The starting design is a 65-residue minibinder that lays two helices against the flagellar export chaperone FliS from Desulfuribacillus alkaliarsenatis.

Target sequence: MKPEEITLLLYQALTKNIEDSIQAIKRKDFGKANQKLQRSNEIVERLGVGINYEAGVIADQLHVLYNYMSDKLFQANVRKDIETCEEVLKITNRIADGWIQSMASHKSGSKLNQAIKKKSSYEEQLDFNMENDKAGYKKSI

Starting binder sequence: MSEEEKRLLNIYRGFMKAFVEILKDEGDTLDPKEVEIIKSLIKSLAEYAGDDPEIRKAYEEFLKQ

Computed backbone of the complex, before any changes:
Amino acid sequence: MKPEEITLLLYQALTKNIEDSIQAIKRKDFGKANQKLQRSNEIVERLGVGINYEAGVIADQLHVLYNYMSDKLFQANVRKDIETCEEVLKITNRIADGWIQSMASHKSGSKLNQAIKKKSSYEEQLDFNMENDKAGYKKSI
Amino acid sequence: MSEEEKRLLNIYRGFMKAFVEILKDEGDTLDPKEVEIIKSLIKSLAEYAGDDPEIRKAYEEFLKQ
Repeated sequence: MKPEEITLLLYQALTKNIEDSIQAIKRKDFGKANQKLQRSNEIVERLGVGINYEAGVIADQLHVLYNYMSDKLFQANVRKDIETCEEVLKITNRIADGWIQSMASHKSGSKLNQAIKKKSSYEEQLDFNMENDKAGYKKSI
Repeated sequence: MSEEEKRLLNIYRGFMKAFVEILKDEGDTLDPKEVEIIKSLIKSLAEYAGDDPEIRKAYEEFLKQ
């Protein structure tokens, strides 16, 4: 899987896990909320590890953004605070949408559009890729 | 342009569009620290890849805000 496709799947997985955590908090399933927010932080960490060092100043500033998001998700988990979850979700959704639109502008994105539409399986793909790519996941975003 | 450079440019286009739209739509409600982080990313993307027409257009939209 290409780096840009992995990055999109990570953003989509992050979105899904945060959404699931909000629903879990609303139904007072705090065990599930904790699980989903911990998974969300793992995904943010993987986004940070994948930053392309050739990006220079942009890479440093992406680390700052990802660290800020991680701190917010940690706070949300400690407090079970839906509002803080929603703040991070807004940023994540906008990034994912911009990414999808940028990739679709290639006009040769029919294969990519099919992969995006299969996002119900993306968590399975991420777990497989994370398990197999853990040692070699140094490529850029 | 190489295939890797094309992929990286598309990544930067996606980030640039997202960051400019976040500030446009949510800038009044976001934490000021978050706004400053995103503004810094927009400026760095414009400096790094501002020769790209899509990135330059998004940066010009940001400046109108």

From the binder's first helix, Phe15 and Phe19 reach a hydrophobic patch around the target's Leu62, Leu65, Ile95 and Trp99, while Asp25 and Glu26 pair with target Arg94 and Lys90. The second helix runs along the target from Ile58 to Tyr68. All structures here are predicted, and each effect comes from comparing those models, with nothing measured. Each trial mutates the current lead, the best binder design so far.

Trial 1 makes A18S in the first helix, where Ala18 rests against target Ile95. The variant is predicted to behave as a compromised binder. It has no reliable pose, so contacts cannot explain the loss, though a hydroxyl may be awkward beside a hydrophobic side chain in this design.

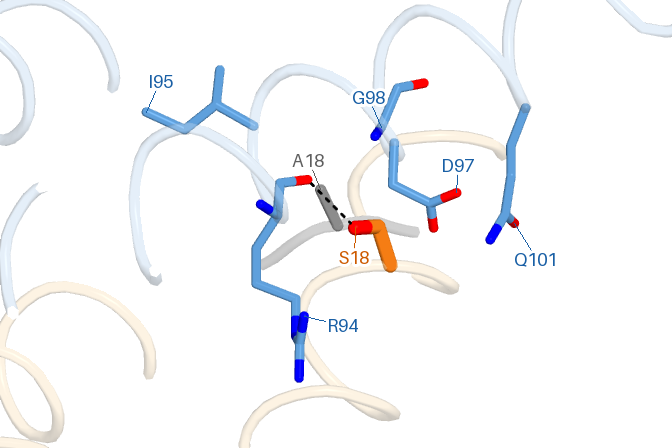
A18S near target Arg94, Ile95 and Gly98, with the old side chain gray, the new one orange and target residues blue. Dashes in these pictures mark polar contacts in a single prediction; the text follows the consensus of the predictions, so the two can differ.

Trial 2 combines K17D and D31N. Lys17 hydrogen-bonds to target Gln101, while Asp31, in the binder's loop, bonds to target Tyr68 and forms a salt bridge with Lys72. In this variant, predicted recognition of the target is far poorer. No dependable placement emerges. Losing the salt bridge may matter, but the two mutations cannot be separated.

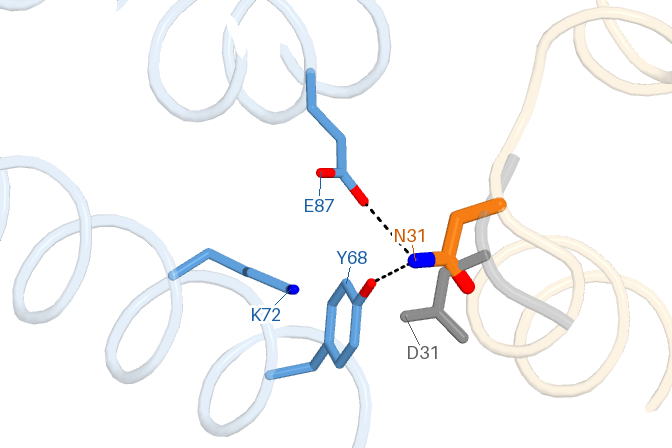
D31N beside target Tyr68, Lys72 and Glu87.

Trial 3 shortens two second-helix residues with E34D and L41V. Glu34 touches target Tyr68 and Ile91, and Leu41 lies against target Gln61, Leu62 and Leu65. With these mutations, the binder is expected to rank far below the current lead. Its pose is uncertain, but valine may not reach as leucine does, and both new residues favor helices less.

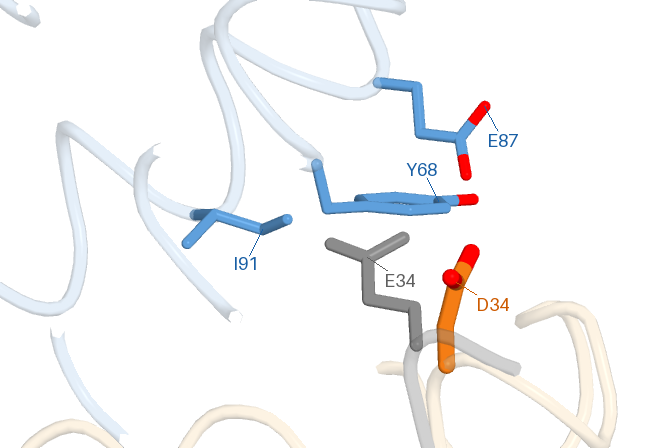
E34D laid onto the earlier design's pose, near target Tyr68, Glu87 and Ile91.

Trial 4 pairs L41M, at that same site, with Y48I, where the tyrosine leans on target Ile58. For predicted binding, the pair is detrimental. Met41 keeps leucine's partners, while Ile48 meets target Val57 instead. Methionine's flexibility could be a cost, though the contacts give no clear cause.

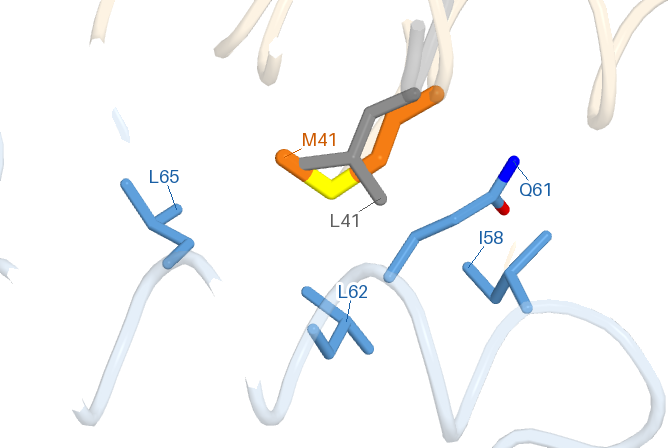
L41M among target Ile58, Gln61, Leu62 and Leu65.

Trial 5 reverses a second-helix charge with K33E, where Lys33 only grazes target Tyr68. The variant behaves in the model as a weaker binder. Glu33 makes fuller contact with that tyrosine, so packing does not explain the result.

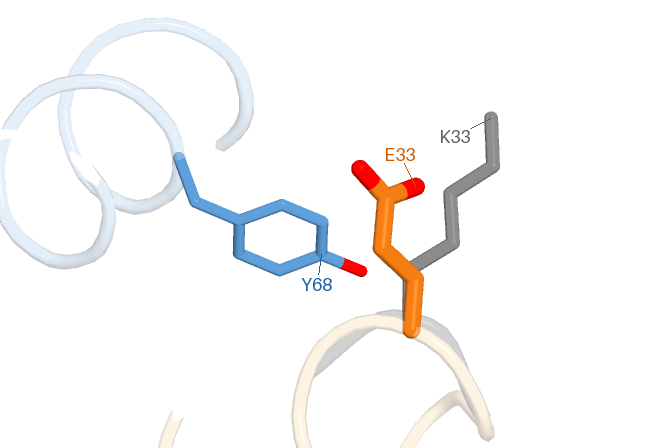
K33E next to target Tyr68.

Trial 6 makes F15I and D31K. Phe15 sits among target Tyr11, Leu62, Ile95 and Trp99, and Asp31 pairs with target Lys72. Computed recognition of the target is much poorer. Without a trustworthy pose, one can only infer that isoleucine underfills the pocket, that the new lysine repels target Lys72, or both.

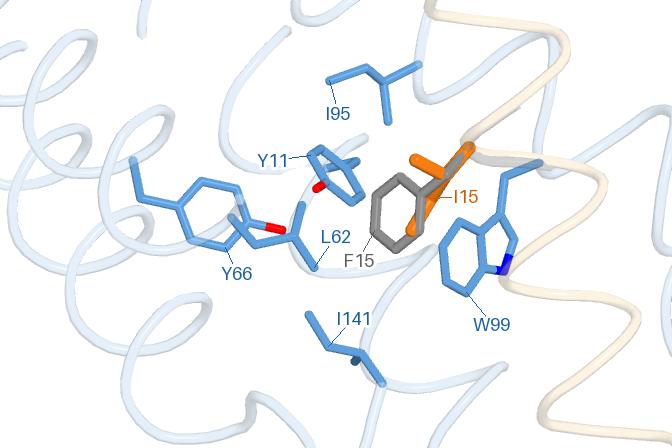
F15I laid onto the earlier design's pose, among target Tyr11, Leu62, Ile95 and Trp99.

Trial 7 combines F15Y, in the same pocket, with E34A, which removes a carboxylate near target Glu87. With this pair, the binder is predicted to rank far above the current lead. Tyr15 keeps contact with target Leu62, Ile95 and Trp99 and hydrogen-bonds to Tyr66. Ala34 still touches target Tyr68, and binder Tyr12 gains a bond to the backbone of target Val57. The added hydroxyl and the relief of charge repulsion may both contribute. Both mutations are carried forward.

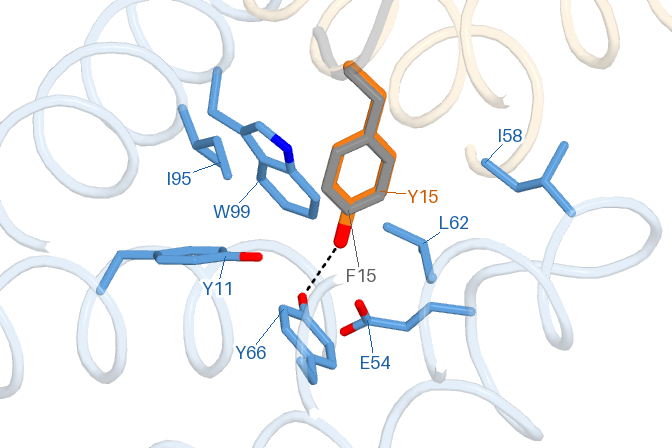
F15Y among target Leu62, Tyr66, Ile95 and Trp99.

Trial 8 makes K17N, replacing the lysine that bonds to target Gln101. For modelled binding, the mutation is neutral. Asn17 has no lasting target contact, which suggests that the bond is dispensable. The current lead keeps Lys17.

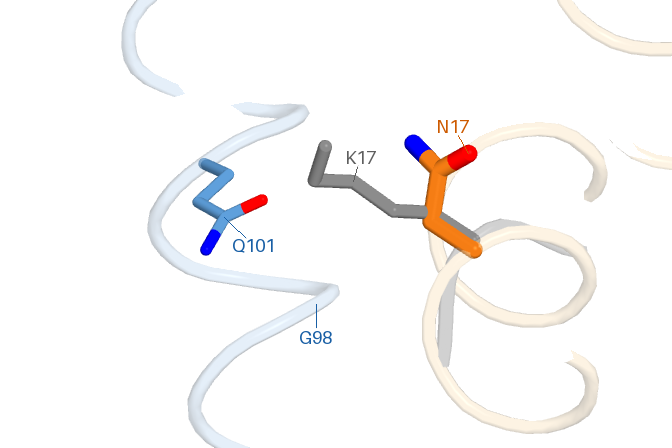
K17N near target Gly98 and Gln101.

Trial 9 makes G14I in the first helix, where glycine only brushes target Gly98, Trp99 and Ser102. The variant is predicted to behave as an improved binder, and becomes the current lead. Ile14 settles against all three, probably filling space left where two glycines faced each other. Binder Arg7 also gains a salt bridge with target Glu54, although Asn10 loses a backbone hydrogen bond with target Ser102.

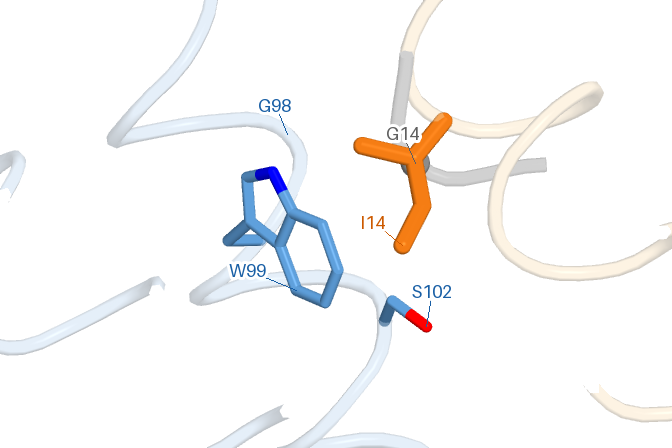
G14I facing target Gly98, Trp99 and Ser102.

Trial 10 pairs A18S with S44Q. Ala18 now touches target Arg94 and Ile95, and Ser44 hydrogen-bonds to target Gln61. In this variant, predicted recognition is intact but no better, so neither mutation is kept. Ser18 bonds to the backbone of target Arg94, and Gln44 rests on target Ile58. A18S alone was costly earlier, so its effect seems to depend on the surrounding sequence.

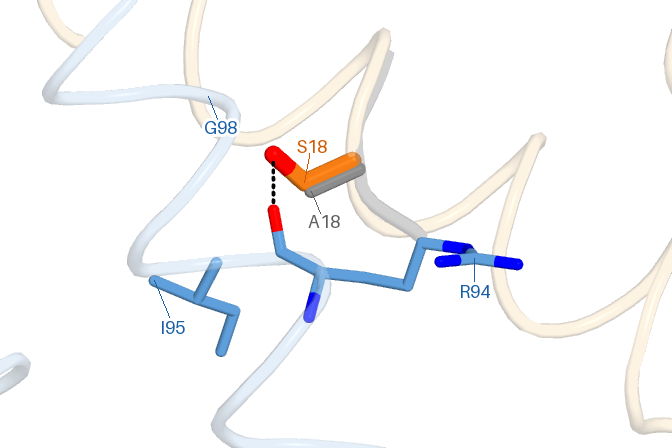
A18S beside target Arg94, Ile95 and Gly98.

Trial 11 makes I11N and A46Q. Ile11, in the first helix, now only skims target Trp99 and Ile141, while Ala46, in the second, has no steady partner. With both, the binder is expected to rank above the current lead, and replaces it. Asn11 touches target Trp99 and hydrogen-bonds to both the backbone and side chain of Glu54, while binder Arg7 shifts from that glutamate to target Tyr53. Gln46 makes no steady contact, so Asn11 is the likelier contributor, though it is not tested alone.

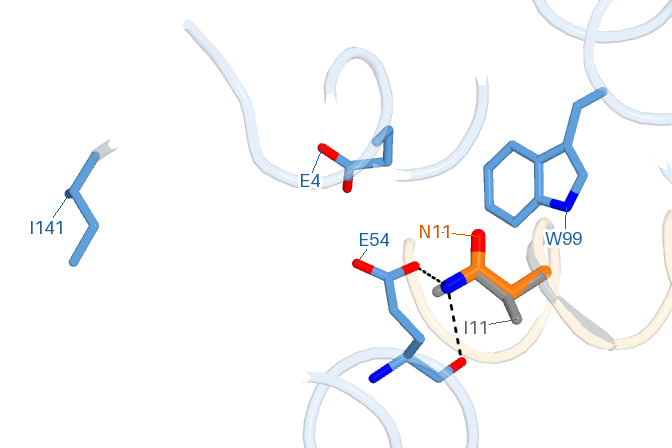
I11N near target Glu54, Trp99 and Ile141.

Trial 12 combines E21R and Y48M. Glu21 lightly touches target Arg94, and Tyr48 now rests on target Val57. For binding, the pair is computed to be neutral, and is not kept. Met48 preserves the valine contact. Arg21 puts a like charge beside target Arg94, perhaps offset by a new salt bridge from binder Glu26 to that target arginine.

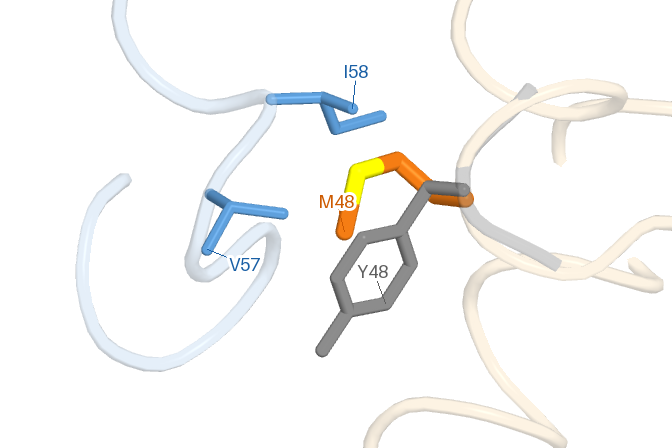
Y48M beside target Val57 and Ile58.

Trial 13 makes S40T and L41Y. Ser40 hydrogen-bonds to target Gln61, next to where Leu41 meets target Leu62 and Leu65. The variant is modelled as a compromised binder. Thr40 loses the hydrogen bonds, Tyr41 trades target Leu65 for Ile58, and binder Arg7 lets go of target Tyr53. The extra bulk may shift how the binder sits.

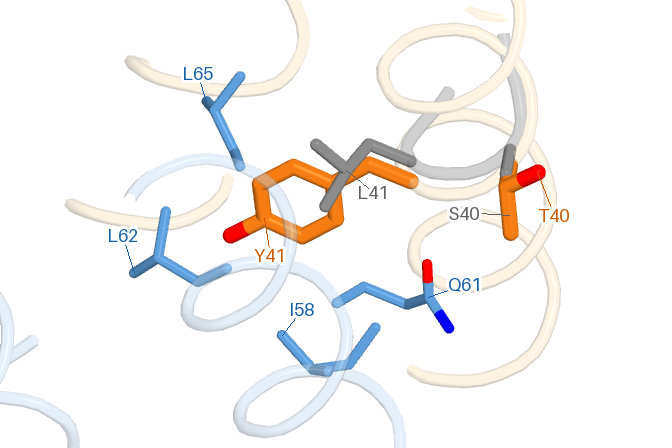
L41Y and S40T with target Ile58, Gln61, Leu62 and Leu65.

Trial 14 makes L45D in the second helix, where leucine covers target Ile58. Predicted recognition of the target is far poorer. Aspartate finds no stable partner, and several first-helix contacts around target Tyr53 and Ala55 disappear. A short, charged side chain probably cannot replace this hydrophobic contact.

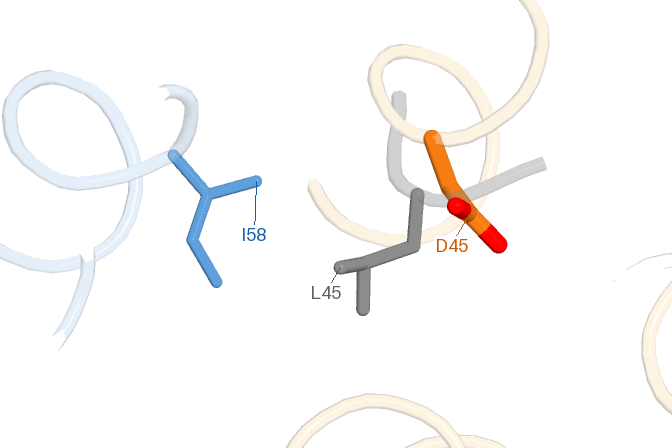
L45D opposite target Ile58.

Trial 15 shortens Glu26, the salt-bridge partner of target Lys90, with E26D. With this mutation, the binder is expected to rank alongside the current lead, which stays unchanged. Asp26 still touches the lysine but loses the salt bridge, suggesting that this pairing adds little.

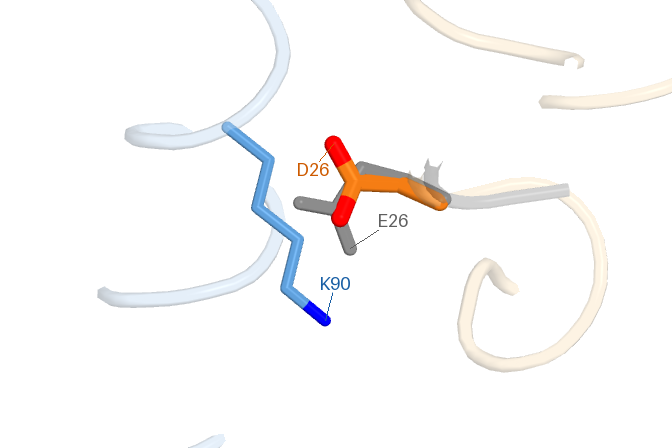
E26D next to target Lys90.

Trial 16 combines Y15R and L41N, replacing residues that together cover target Leu62, Leu65, Ile95 and Trp99. For predicted binding, the pair is detrimental. Arg15 hydrogen-bonds to target Tyr11, Tyr66 and the Ile141 backbone, and Asn41 to the target backbone at Gln61 and Leu62. However, the two no longer pack against target Ile95 and Leu65, and binder Arg7 loses target Tyr53. The new bonds probably do not repay the lost packing and the cost of burying polar groups.

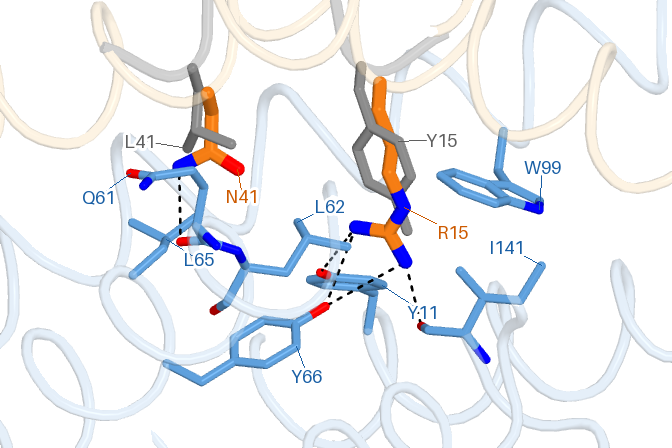
Y15R and L41N among target Tyr11, Gln61, Leu62, Tyr66 and Trp99.

The best design overall comes from trial 11 and carries I11N, G14I, F15Y, E34A and A46Q. It is predicted to bind far better than the start, with a confidently modelled interface.

Final binder sequence: MSEEEKRLLNNYRIYMKAFVEILKDEGDTLDPKAVEIIKSLIKSLQEYAGDDPEIRKAYEEFLKQ

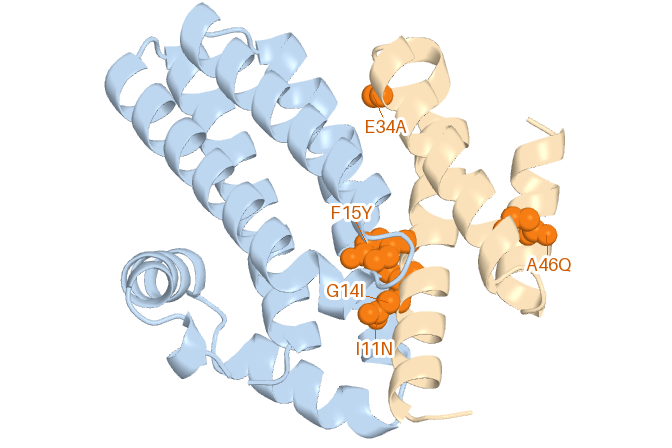
The final complex, with the target pale blue, the binder pale orange and side chains that differ from the start as orange spheres.

Against FliS, the predictions favor a hydrophobic center with polar contacts at its edges. Binder position 15 suits an aromatic ring against target Leu62, Ile95 and Trp99. The best design uses tyrosine, though its bond to target Tyr66 does not persist. Isoleucine suits position 14, opposite target Gly98, and leucine suits position 45, on target Ile58. Leucine also looks safest at 41, although every replacement there comes with a second mutation.

At the edges, the models favor a hydrogen-bonding residue at binder position 11 facing target Glu54, a small neutral one at 34, and retaining Asp31 near target Lys72, each inferred from paired mutations. Binder positions 17, 21, 26 and 48 tolerate some change. The predictions argue against glutamate at 33 and, above all, against shrinking the central hydrophobic side chains or exchanging them for charged or strongly polar ones, even when new hydrogen bonds result.